Engineer: The target is a DUF2023 domain-containing protein: MKVLAHHIYEYKKGLRSLVLHTLDASYEAEAVRRLERNNISYLIRRVNKRKINIFFGNKACVHVVTSFGDKPLNAFTPEEDFILGIMLGYNRTEQCKRYLARKEIFEIEAETARDLSFLPSGSLEKTG

The starting nanobody, numbered sequentially along its chain, is: EVQLVESGGRLVRTGGSLRLSCAASGYTSSTYIMGWFRQAPGKEREVVAAISRFIGKTWYADSVKGRFTISRDNAKNTVYLQMNSLKPEDTAVYYCARADYYSPGDTDPAFYNYWGQGTQVTVSS

This is the structural model for those sequences.
């Protein structure tokens, strides 16, 4: 809870537009009550039975994350991951490099799948 | 998944009172703000009132402030709208809505994830 209080302080000072904080799920009620009392927008995403992610901050930033859907961070598209990293205040150049790397990997995997569908007709034809 | 069902809409006279109810089922533990919206013919859907799940902070549109009261019963998964001093301008389809996130004073319908089918309120002169 001390880390949450520090993050709330940083947000209220304008140092951060969006905060991502991972908590034990048992603290959810206390955390969200504190955010509500401070008039701070928030979104809760369950990581597992014991852990939750709290996204909180500017309401536009929170709404953007909400629009990505209820899915784990590792299922974010390169675009969603980039948007999140920028909103979290990560280094912009490093986020751009990360985006390009993930986009290239994504494009390579899509191309590889199409190429495999172009297999020679003689030995591996799968019919529905 | 959250399912919302409104009830209580009917015809009432100017100056009358009416109470709307919105029963929720499903994963209501994942919804953090609850609200009432309304839509008159030819107009855009507008927020009427909202209430936060945990501390019960309320917000009201200026046009209904002092006349309408939002409340909740979390044990019954139900949200209410008490409407007093009704005017013909209050005639609309009333929708309850919930969001899987919290934003204080949020008035934009696009930020709400779950919607009921609506209940008609008609205020006669």

Analyst: All structures and effects on binding here are computed from a model's assessment of the interface, not measured.

Engineer: What do K57S and P104D do to the nanobody?

Analyst: The mutant is far inferior by the score to the starting design, our reference. K57 hydrogen-bonds to target N39 and the E36 backbone, while P104 rests against target N39 and S41. Serine may lack the reach and aspartate may loosen the loop, but the mutant has no reliable pose, and neither mutation can be singled out.

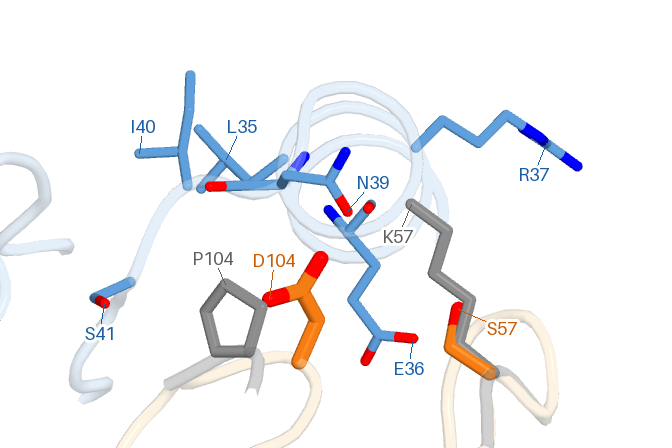
P104D and K57S overlaid on the earlier pose near target E36, N39 and S41, with old side chains gray, new ones orange and target residues blue. Here and below, any dashes link polar atoms that lie close in one sampled model; the text goes by what most predictions agree on, which may be fewer bonds.

Engineer: What about K57R with F111R?

Analyst: They score about level with the reference, which stays. R57 keeps the hydrogen bond to target N39 but loses the one to E36. R111 lies against target H63, as phenylalanine does, and adds a hydrogen bond. The changes may be minor or may offset each other.

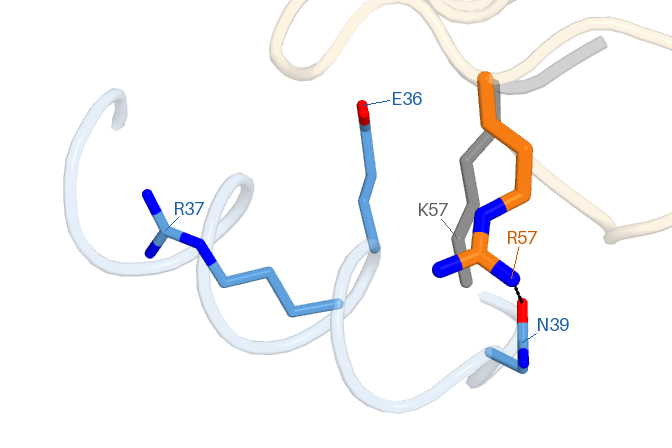
K57R beside target E36, R37 and N39.

Engineer: How does Y102M fare?

Analyst: It is inferior by the score. In CDR3, Y102 sits against target E36, I40 and Y42, and its backbone hydrogen-bonds to that of Y42, a strand residue. The mutant cannot be placed confidently, which suggests flexible methionine is a poor substitute for the broad ring.

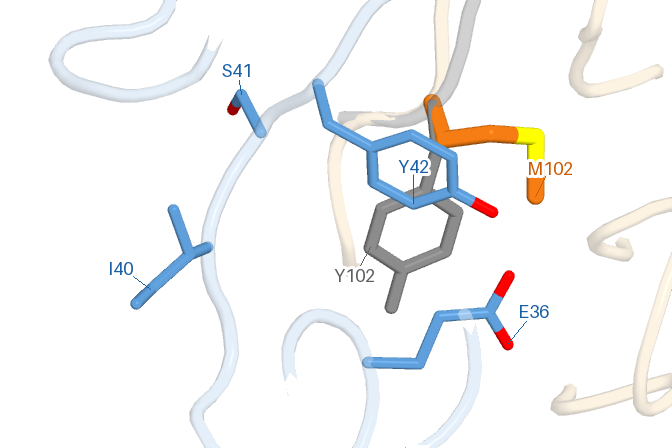
Y102M beside target E36, I40 and Y42.

Engineer: And S103G, next door?

Analyst: By the score, it is inferior. Glycine removes the hydroxyl from a residue that hydrogen-bonds to target S41, and may make CDR3 floppier. The mutant's own contacts are uncertain.

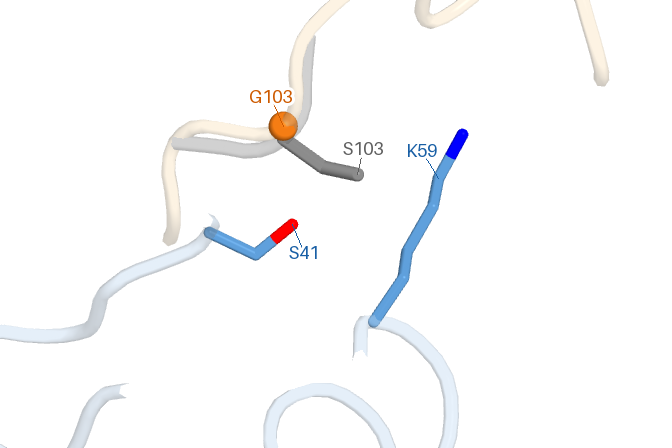
S103G near target S41 and K59.

Engineer: What happens with Y32I and P104Y?

Analyst: That pair scores as inferior. In CDR1, Y32 hydrogen-bonds to target E28 and touches Y42 and I44. Isoleucine has neither its ring nor its hydroxyl, while tyrosine at 104 adds bulk near target N39 and S41. Either could be responsible, and no dependable pose emerges.

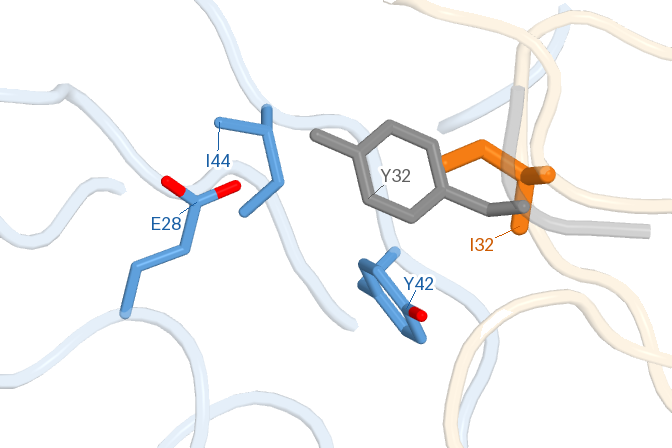
Y32I near target E28, Y42 and I44.

Engineer: How about I55V with Y102R?

Analyst: The score puts it as far inferior. In CDR2, I55 contacts target E36 and R37, with a backbone hydrogen bond to E36. Valine shortens that side chain, and arginine replaces the ring at 102. The mutant's placement is unresolved.

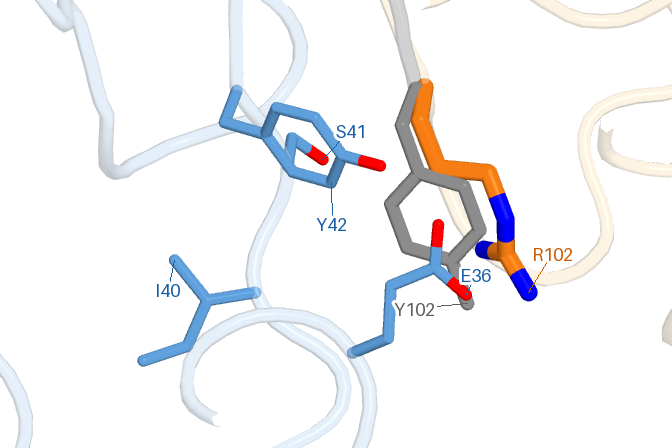
Y102R near target E36, I40 and Y42.

Engineer: And Y102R alone?

Analyst: It is also far inferior by the score, so a large loss does not require I55V. Again there is no trustworthy pose. Although target E36 is acidic, the patch it forms with I40 and Y42 seems to prefer a ring to a positive charge.

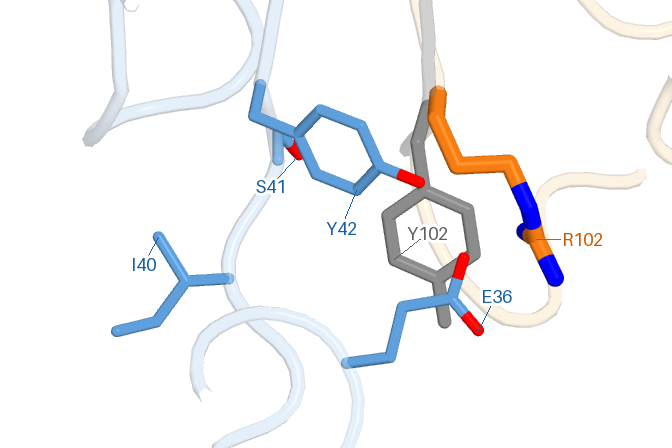
Y102R with target E36, I40, S41 and Y42.

Engineer: What does D100N do?

Analyst: It is far superior by the score and becomes the reference. D100 in CDR3 forms a salt bridge with target R45, whereas N100 only grazes target L43 and T66. Elsewhere, binder Y101 gains a hydrogen bond to target H63. Binder Y32 trades its bond to target E28 and packing with I44 for packing with L43 and a bond to the I44 backbone, and binder F54 loses target R33. Removing the charge may let the loops settle better, despite the lost salt bridge.

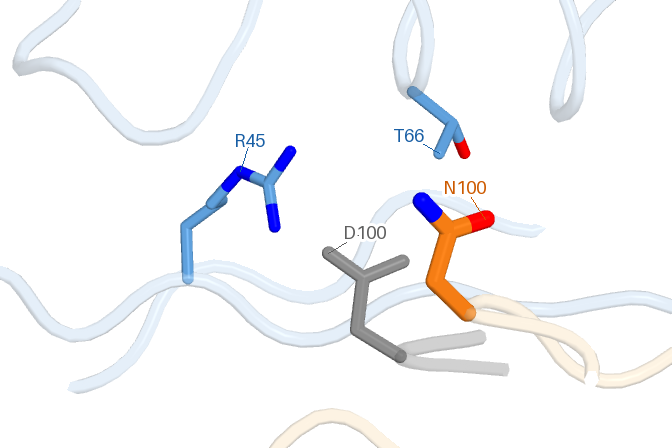
D100N near target R45 and T66.

Engineer: With N100 in place, what does S103G do?

Analyst: The mutant is inferior to the new reference by the score. S103 hydrogen-bonds to target S41 and touches K59, while glycine hardly reaches either. Binder F111 gains contact with target H63, but binder Y32 loses target L43. The missing serine contacts plausibly explain the drop.

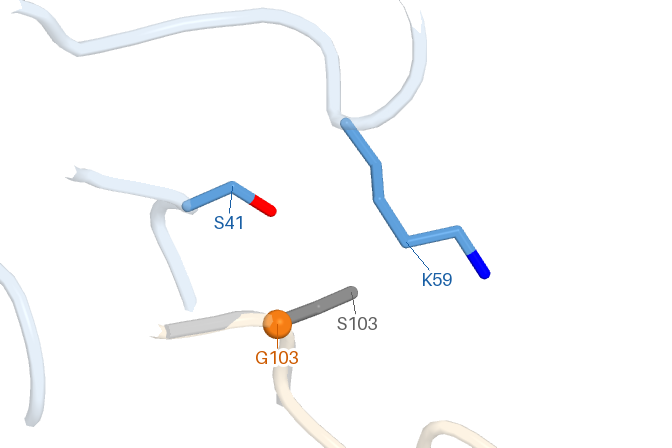
S103G beside target S41 and K59.

Engineer: What about Y102H and S103T?

Analyst: Together they score as far inferior. H102 keeps the backbone bond and its packing with target E36 and Y42, but loses I40. T103 still bonds to target S41 but loses K59, while binder F111 picks up target H63. Preserving hydrogen bonds is apparently not enough when packing thins here.

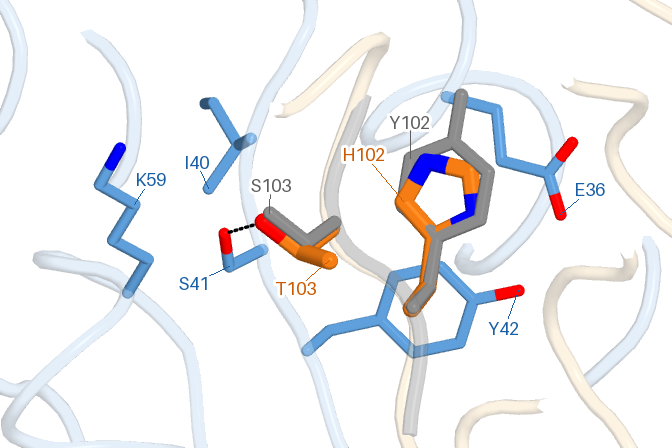
Y102H and S103T near target E36, I40, S41, Y42 and K59.

Engineer: How do Y101L and P104V fare?

Analyst: They are far inferior by the score. Y101 nestles among target L43, K59, V62, H63 and T66, a patch leucine only skims, without the H63 hydrogen bond. V104 keeps target N39 and adds I40 and a backbone bond to S41, but binder S103 loses its own bond there, and binder Y32 reverts to its starting contacts. The missing ring is a plausible cause, though it is not isolated.

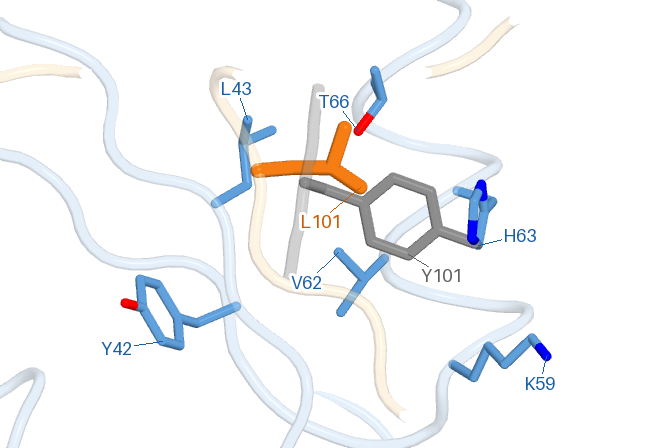
Y101L among target L43, K59, V62, H63 and T66.

Engineer: And I55G with S103G?

Analyst: This mutant comes out far inferior by the score. Position 55 goes from packing against target E36 to scarcely meeting it, and 103 loses its bond to target S41 and contact with K59. The drop exceeds that for S103G alone, suggesting the isoleucine contributes packing or steadies CDR2.

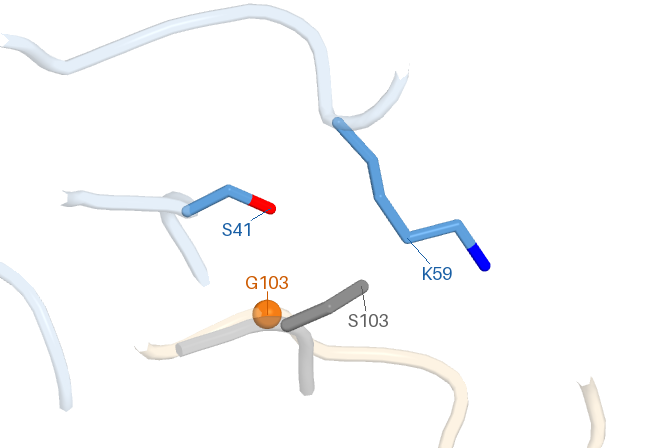
S103G with target S41 and K59.

Engineer: What comes of Y102H with S103K?

Analyst: By the score it is far inferior, and its pose is uncertain. Histidine shrinks the ring facing target I40, while lysine replaces the serine bonded to target S41 and brings positive charge near K59. Both could hurt.

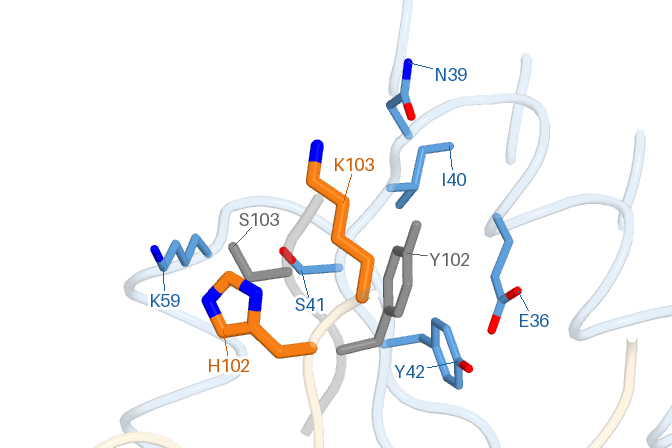
Y102H and S103K near target E36, I40, S41, Y42 and K59.

Engineer: How about N100Y and Y101W?

Analyst: The score is essentially unchanged, so the reference stays. Y100 packs against target L43 and T66, which asparagine only brushes. W101 covers the same patch as tyrosine without the bond to target H63. Binder Y32 returns to its starting contacts, and binder F54 regains target R33. This region seems to tolerate larger rings without rewarding them.

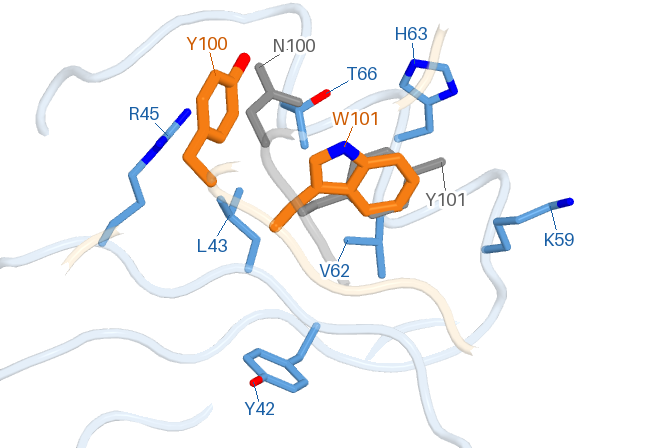
N100Y and Y101W near target L43, K59, V62, H63 and T66.

Engineer: What do S103G and F111Y give?

Analyst: The mutant is superior by the score and becomes the reference. G103 gives up the bond to target S41 and the contact with K59. However, Y111 now lies against target K59, whereas F111 has no consistent contact in the previous reference. Since S103G alone is inferior, the gain points to F111Y, at least alongside glycine. The more polar ring may suit this lysine's surroundings.

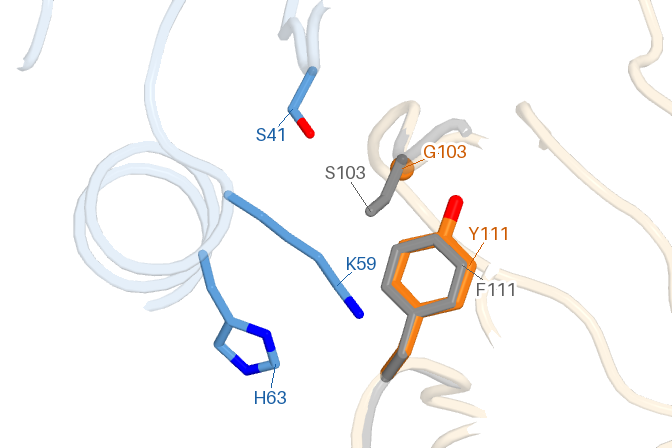
S103G and F111Y near target S41, K59 and H63.

Engineer: Which design is best overall?

Analyst: The one carrying D100N, S103G and F111Y, which is far superior to the start by the score and has a confidently predicted interface: EVQLVESGGRLVRTGGSLRLSCAASGYTSSTYIMGWFRQAPGKEREVVAAISRFIGKTWYADSVKGRFTISRDNAKNTVYLQMNSLKPEDTAVYYCARANYYGPGDTDPAYYNYWGQGTQVTVSS

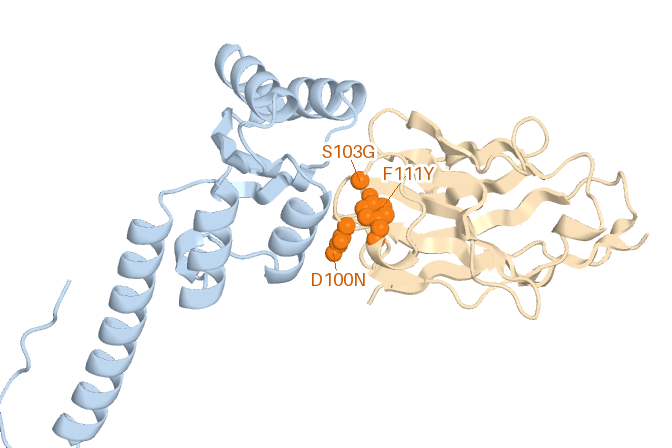
The final complex, with the target pale blue, the binder pale orange and side chains that differ from the start as orange spheres.

Engineer: What does this target want from a binder?

Analyst: The predictions favor large aromatic residues in CDR3. Binder Y102 covers target E36, I40 and Y42 while bonding to the strand's backbone. Binder Y101 covers target L43 and the helix from K59 to T66, with tryptophan tolerated there alongside binder Y100. They also favor an uncharged residue at binder position 100 and tyrosine at 111, which meets target K59 beside a salt bridge from binder D106.

Around that core, binder Y32 holds the target strand from Y42 to I44. Binder S52 and K57 hydrogen-bond to target E36, hydrophobic binder F54 and I55 rest on that same helix, and binder P104 meets the target loop from N39 to S41.

On the binder, the predictions argue against aspartate at 100, methionine or arginine at 102, and glycine at 103 without Y111. Histidine at 102, leucine at 101, glycine at 55 and replacements for P104 also look unfavorable, though that evidence comes only from paired mutations.